A nanobody against the cell division protein ZapA

The starting design is a nanobody that rests against a largely helical surface of ZapA from Nitrososphaerota, which may be represented here by a single domain. All structures and binding outcomes are predictions, and none has been tested by experiment.

Target sequence: MVTQSITVNGRNYTIILSEQTTMLVTRLRRLYNASYGDVESFDEISGAISSTINELRKHSINPEPREDDLDGVIQALLKLFEKKDANKS

Starting nanobody: QVQLQESGGGLVQPGGSLRLSCAASGSISSIIVMGWYRQTPGNQRELVATINIGGGTNYADSLKGRFTISRENAENTVYLQMNSLKPEDTAIYYCKYLIRERGGYVSTYWGQGTQVTVSS

This is the structural model for those sequences.
Amino acid sequence: MVTQSITVNGRNYTIILSEQTTMLVTRLRRLYNASYGDVESFDEISGAISSTINELRKHSINPEPREDDLDGVIQALLKLFEKKDANKS
Amino acid sequence: QVQLQESGGGLVQPGGSLRLSCAASGSISSIIVMGWYRQTPGNQRELVATINIGGGTNYADSLKGRFTISRENAENTVYLQMNSLKPEDTAIYYCKYLIRERGGYVSTYWGQGTQVTVSS
Repeated sequence: MVTQSITVNGRNYTIILSEQTTMLVTRLRRLYNASYGDVESFDEISGAISSTINELRKHSINPEPREDDLDGVIQALLKLFEKKDANKS
Repeated sequence: QVQLQESGGGLVQPGGSLRLSCAASGSISSIIVMGWYRQTPGNQRELVATINIGGGTNYADSLKGRFTISRENAENTVYLQMNSLKPEDTAIYYCKYLIRERGGYVSTYWGQGTQVTVSS
């Protein structure tokens, strides 16, 4: 099992680097970057974001994040999967 | 439970500028997306611009270059800077927020709208 450690607000979380985690983070990134151009899609996008975050909390992050840390953990996940070749140091 | 307060609308001459703001208050865990939409009578509400929690922006193609969306992270506030205003920009401008509520639940909220009128 491949994992990555992150620190949010002084607390450590373990990210499970599975195919499921990759799928969920990719879906979340697409939802965050959606155009939001039509009003009817807001409810669908809102629901999809909510369910994707819940799946990440349950399946991809250990321990389950504190409420105060959840946004920081999500941002770290999004950055982790964006910057695959940026870490040359 | 979340309340959106808009300001900055009004009457302006063609070629002029306005800055709209919209502040969110209430029980907020985080704001995922903030945006501006506009509507004229008899037409559907159309996208003006959005900005997400990571700073990514999206603009309606016809408004790109004249309008700039920005956010003030510490105050849960989104701004729309509107430059080179034209009469066809006359509309009711609405802010909209996607907010992550407690427990990972996501809700959407609309402001009440603010009128922008571009006329000489």

Residues are numbered sequentially along each chain, without an antibody numbering scheme. The nanobody's CDR1 and CDR2 gather around target Tyr32 and Tyr36, while its framework meets the target loop at Tyr36 and Gly37 and the helix beyond it. CDR3 runs along that helix from Phe42 to Ser50 and reaches the target's acidic Glu67 and Asp71. Each variant is made from, and compared with, the working design, meaning the best one so far.

The variant Gly103Arg + Gly104Ala + Ser107Gly, all in CDR3, ranks higher and becomes the working design. Ala104 keeps the backbone hydrogen bond to target Ser50 and adds packing against Ile53 and Asn54. Arg103 keeps a backbone bond to target Glu67 but brings a positive charge near Arg57, and position 107 only grazes Ser46 in either form. The alanine's methyl group is a plausible source of the gain, although this variant cannot separate the three replacements.

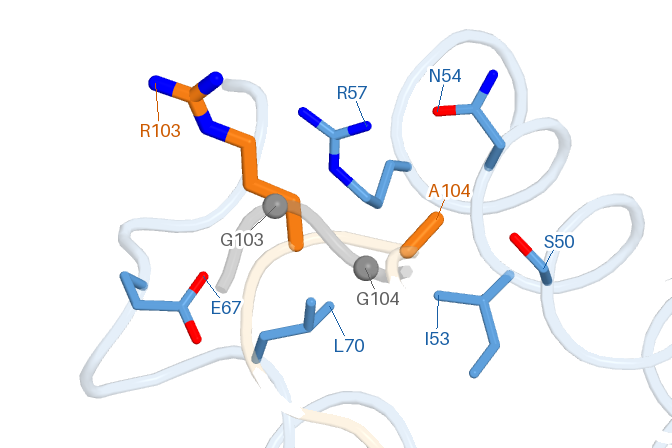
Gly104Ala and Gly103Arg near target Ser50, Ile53, Asn54, Arg57 and Glu67, with old side chains in gray, new ones in orange and target residues in blue. Only one of the repeated predictions is pictured each time, with dashes for its possible hydrogen bonds; the text follows the consensus of the predictions, so the two can differ.

Leu98His, in CDR3, brings a large predicted loss. The leucine lies against target Tyr36, Phe42, Ser46 and Ile49, and with histidine the nanobody has no reliable placement. A flat, polar ring probably suits this mostly hydrophobic patch poorly, and Leu98 stays.

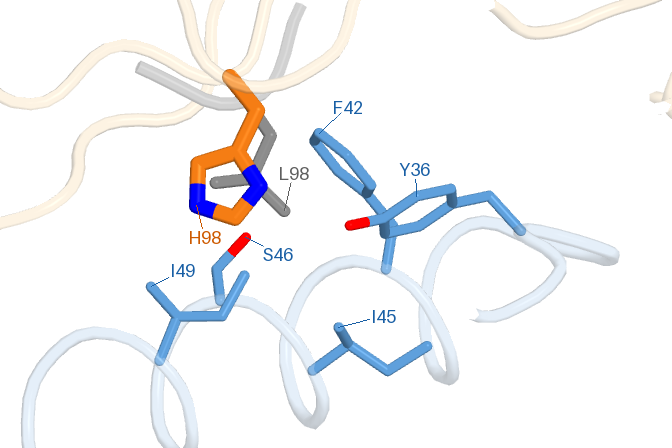
Leu98His with target Tyr36, Phe42, Ile45, Ser46 and Ile49.

With Ser30Tyr + Gly107Ile, the modelled interaction gets much weaker. Ser30 in CDR1 had formed a hydrogen bond to target Asp71, while Gly107 in CDR3 had little contact. Both replacements add considerable bulk, but no dependable pose emerges to show which one causes trouble. Neither is kept.

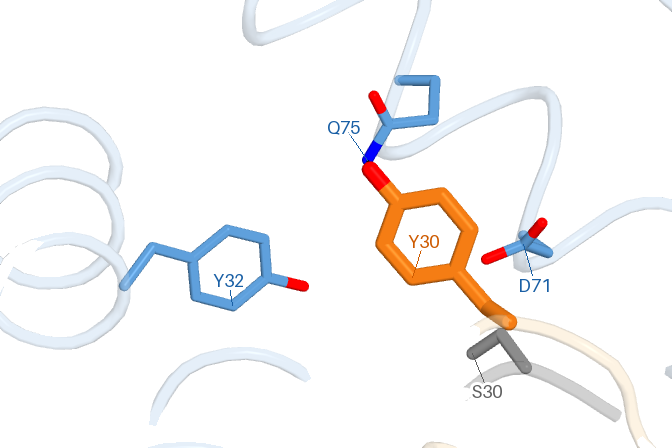
Ser30Tyr with target Tyr32, Asp71 and Gln75.

Arg103Asp is predicted to boost binding and enters the working design. The backbone bond to target Glu67 survives, as it can with different side chains. The reversal of charge removes an unfavorable approach to target Arg57 but creates one to Glu67. The outcome suggests that the positive neighbor matters more here than the negative one.

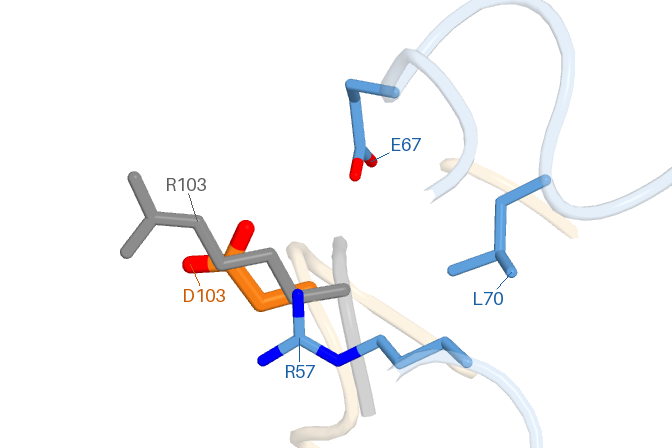
Arg103Asp with target Arg57, Glu67 and Leu70.

Tyr105Ile leaves the ranking essentially unchanged. Either side chain merely brushes target Ser50, so this CDR3 position appears to contribute little despite lying between two contacting residues. The working design retains tyrosine.

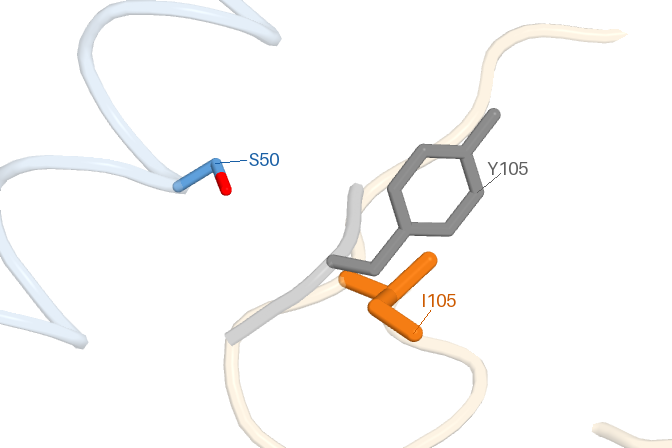
Tyr105Ile beside target Ser50.

The CDR3 pair Tyr97Asp + Leu98Glu is expected to be a much weaker binder and is set aside. No convincing complex is modelled. Tyr97 had only skimmed target Phe42, whereas Leu98 occupied the hydrophobic patch. Burying a carboxylate there would cost it its surrounding water, which makes the glutamate the likelier cause.

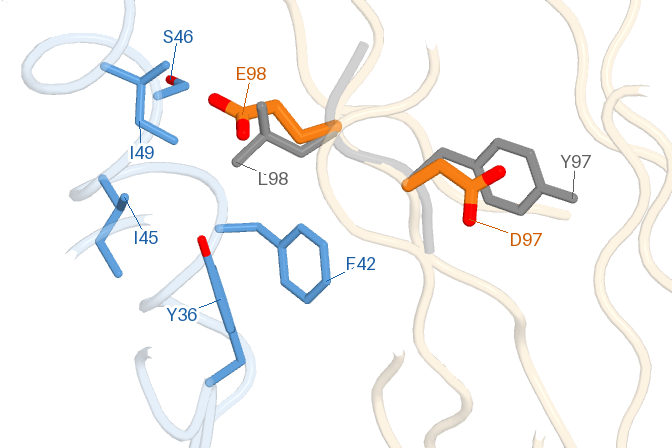
Leu98Glu and Tyr97Asp, with the variant laid onto the earlier design's pose, near target Tyr36, Phe42, Ile45, Ser46 and Ile49.

Ile32Phe, in CDR1, ranks lower. The isoleucine packs against target Tyr32 and Ile49. Phenylalanine reaches Ile49, Ser50, Ile53 and Leu70 and makes a backbone bond to Tyr32, but the nanobody shifts. Although some contacts form elsewhere, binder Asn52 loses its hydrogen bonds to target Tyr32 and Asn33, and binder Val33 leaves Tyr36. The larger ring seems to win its contacts at its neighbors' expense, so Ile32 remains.

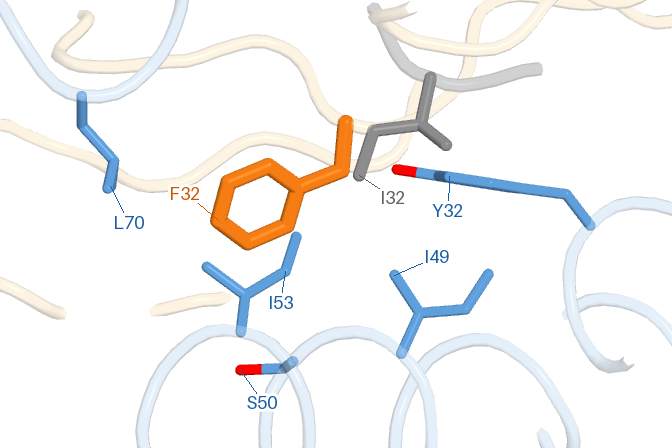
Ile32Phe among target Tyr32, Ile49, Ser50, Ile53 and Leu70.

Val33Ile + Asn58His + Asp103Gly is predicted to diminish binding and is not adopted. Ile33 in CDR1 meets target Tyr36 and Phe42 just as valine did. In CDR2, His58 gives up the asparagine's packing and hydrogen bond at the backbone of target Ser35, while Gly103 in CDR3 preserves the bond to Glu67. Binder Leu98 also trades Tyr36 for Ile45, and Asn52 loses its bond to Tyr32. The missing hydrogen bonds may explain the result, but no single replacement can be blamed.

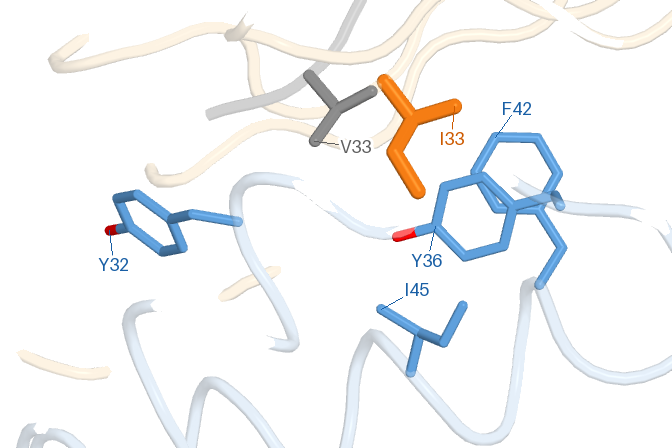
Val33Ile with target Tyr32, Tyr36, Phe42 and Ile45.

Reverting with Ala104Gly gives a large predicted loss. Position 104 no longer holds the target, forfeiting the bond to Ser50 and the packing on Ile53 and Asn54. Binder Ser29, Asn58 and Leu98 each lose a contact too. Glycine made the Ser50 bond in the starting design, so the bond does not strictly require alanine. In the present loop, however, the methyl group probably adds packing and limits backbone flexibility, and it is retained.

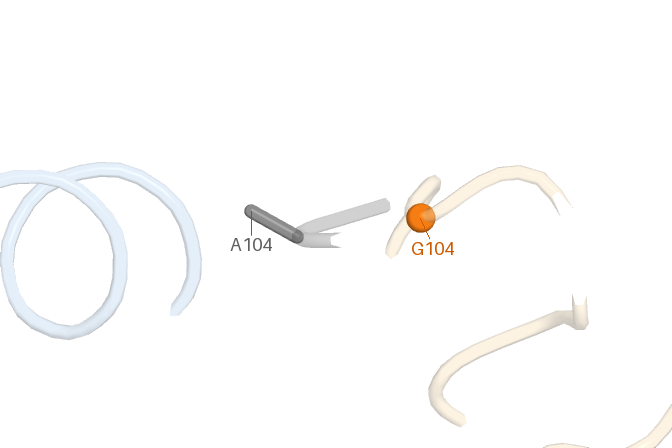
Ala104Gly, with the old binder laid onto the new pose and no target residue close enough to be drawn.

Ser30Tyr + Asn58Gly + Arg102Lys ranks far lower and is dropped. Tyr30 exchanges the serine's hydrogen bond to target Asp71 for packing on that residue and a bond to Tyr32. Gly58 lets go of Ser35, while position 102 in CDR3 stays marginal to Glu67. The nanobody moves, breaking the bond from binder Asn52 to target Asn33 and the framework contacts of Tyr37 with Tyr36 and Trp110 with Val39. Ser30Tyr has now appeared in two poor variants, though never alone.

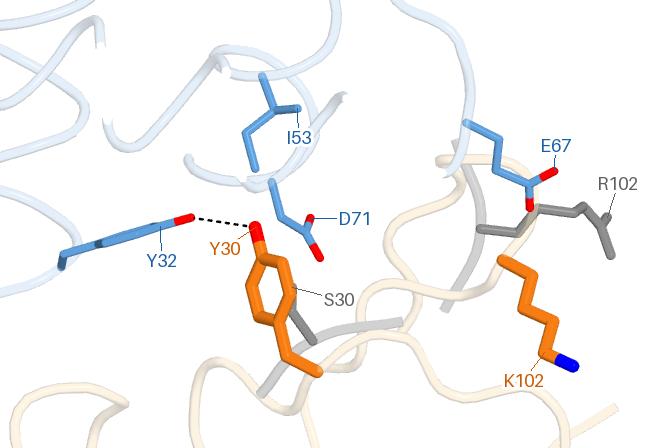
Ser30Tyr and Arg102Lys near target Tyr32, Ile53, Glu67 and Asp71.

Asn58Trp + Arg100Pro + Thr108Ile is expected to be a far weaker binder, and the working design stands. The variant has no trustworthy pose, and it removes three sets of polar contacts at once. Asn58 had bonded to target Ser35. In CDR3, Arg100 had formed salt bridges with Glu67 and Asp71, and Thr108 had bonded to Asp43. Proline also constrains the backbone, so several explanations are possible.

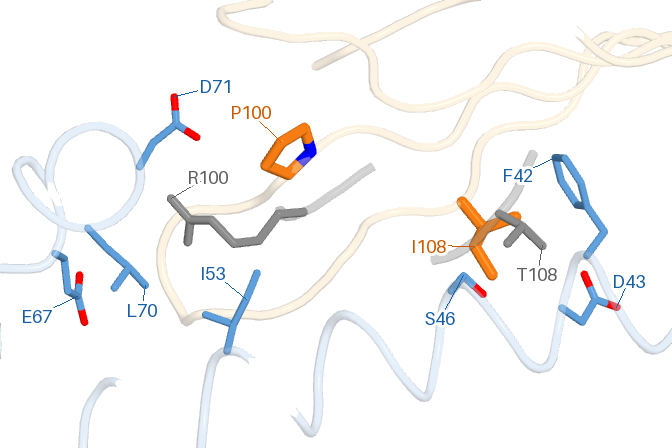
Arg100Pro and Thr108Ile near target Phe42, Asp43, Glu67, Leu70 and Asp71.

For Asn52Asp + Thr108Ile, the modelled interaction again gets much weaker. Asp52 in CDR2 loses the bonds to target Asn33 and the Tyr32 backbone, perhaps because a carboxylate cannot donate hydrogen bonds as an amide does. Ile108 packs on Phe42 and Ser46 but lacks the hydroxyl that bonded to Asp43. The pose shifts, pulling binder Ile32 off Ile49 and both Val33 and Tyr37 off Tyr36. Either replacement could be responsible, and neither is carried forward.

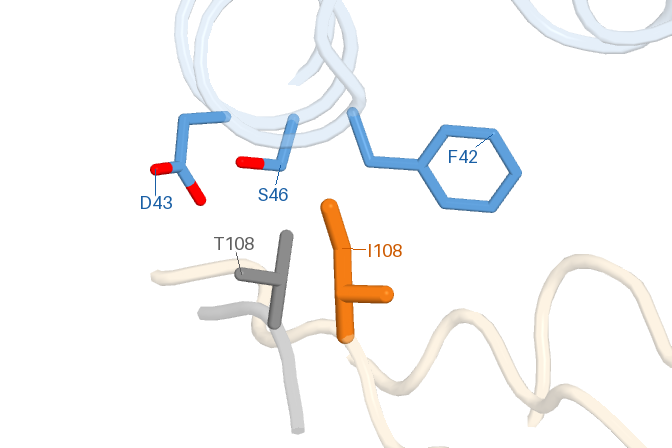
Thr108Ile with target Phe42, Asp43 and Ser46.

Gly54Leu + Leu98Met brings a large predicted gain and becomes the working design. In CDR2, Leu54 packs against target Tyr32, where glycine had no lasting contact. Met98 keeps all of the leucine's partners and adds Ile45. Its flexible, unbranched chain may follow the patch more closely while supplying the nonpolar surface that histidine and glutamate lack. Both replacements add packing, and their shares of the gain are unknown.

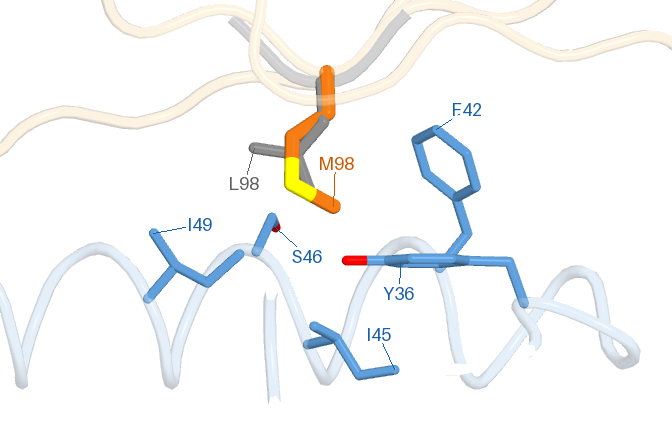
Leu98Met against target Tyr36, Phe42, Ile45, Ser46 and Ile49.

Arg100Asp is predicted to diminish binding sharply. The salt bridges to target Glu67 and Asp71 disappear along with the packing on Leu70, leaving only a glancing contact with Ser50. Binder Asp103 also loses its bond to Glu67, and Ala104 its contact with Asn54. A long, positive side chain appears to fasten this stretch of CDR3 to the acidic site, so Arg100 stays.

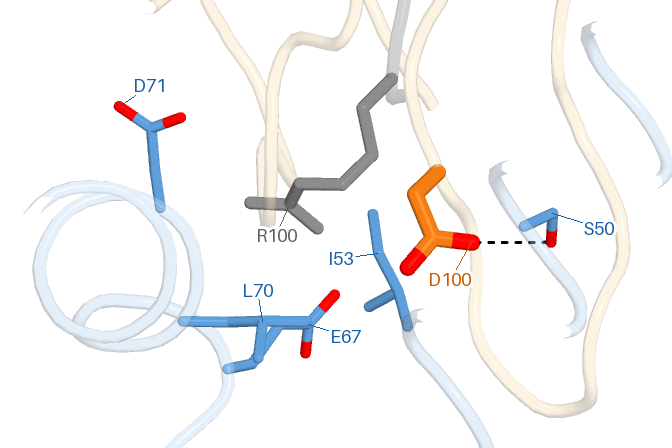
Arg100Asp with target Ser50, Ile53, Glu67, Leu70 and Asp71.

Tyr97Asp on its own ranks about level with the working design and is not taken up. Both residues make only slight contact with target Phe42. This tolerance points to the glutamate as the cause of the loss with Tyr97Asp + Leu98Glu, although the surrounding design has since changed.

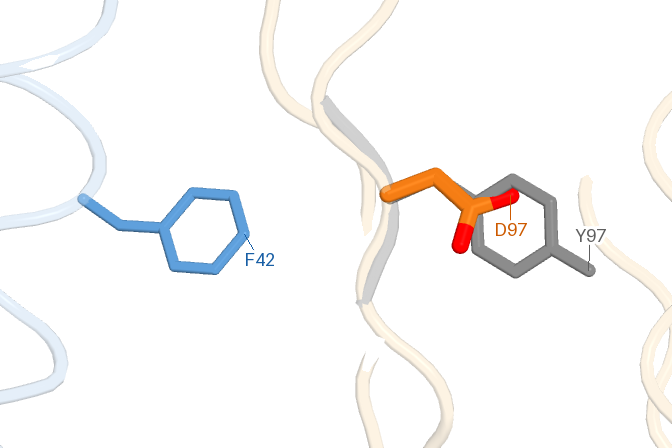
Tyr97Asp beside target Phe42.

Ser29Thr + Thr50Val makes no clear difference to predicted binding and is left out. Thr29 in CDR1 loses the serine's hydrogen bond to target Glu67, while Val50 in CDR2 packs more closely on Tyr36. Binder Asp103 also gains a salt bridge to Arg57. These changes may offset one another.

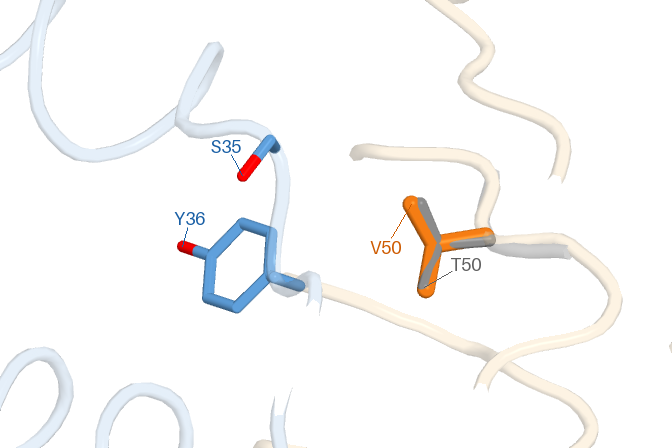
Thr50Val with target Ser35 and Tyr36.

The best design overall differs from the start by Gly54Leu + Leu98Met + Gly103Asp + Gly104Ala + Ser107Gly. It ranks far higher than the starting nanobody, and its interface is modelled with confidence.

Final nanobody: QVQLQESGGGLVQPGGSLRLSCAASGSISSIIVMGWYRQTPGNQRELVATINILGGTNYADSLKGRFTISRENAENTVYLQMNSLKPEDTAIYYCKYMIRERDAYVGTYWGQGTQVTVSS

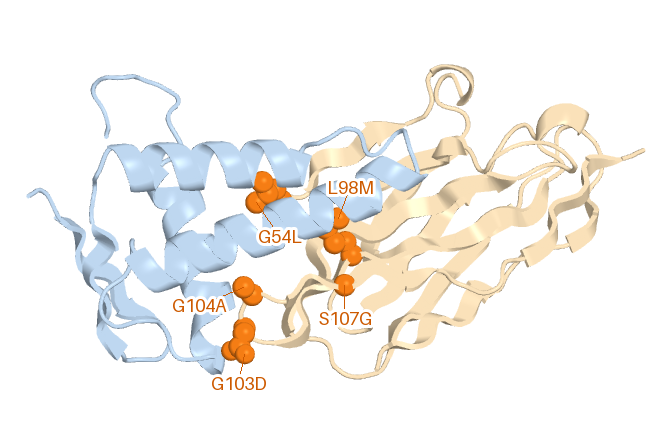
The whole final complex, with the target in pale blue, the binder in pale orange and the side chains that differ from the start as orange spheres.

Against this target, the predictions favor a nonpolar side chain at binder position 98 for the patch around Tyr36, Phe42, Ile45 and Ile49. The best design pairs methionine there with Leu54 on target Tyr32. They also favor Arg100 at the acidic Glu67 and Asp71, alanine over glycine at 104 beside Ile53 and Asn54, and aspartate over arginine at 103 near Arg57. Binder Tyr37, Leu47 and Trp110 supply framework contacts throughout the improved designs' shared site. The hydrogen bonds of binder Ser30, Asn52, Asn58 and Thr108 look worth preserving, though that evidence comes only from combined replacements. Positions 97 and 105 tolerate the changes tried alone. The choices to avoid are a polar or charged residue at 98, an acid at 100, and bulk such as phenylalanine at 32 that moves the nanobody away from its established contacts.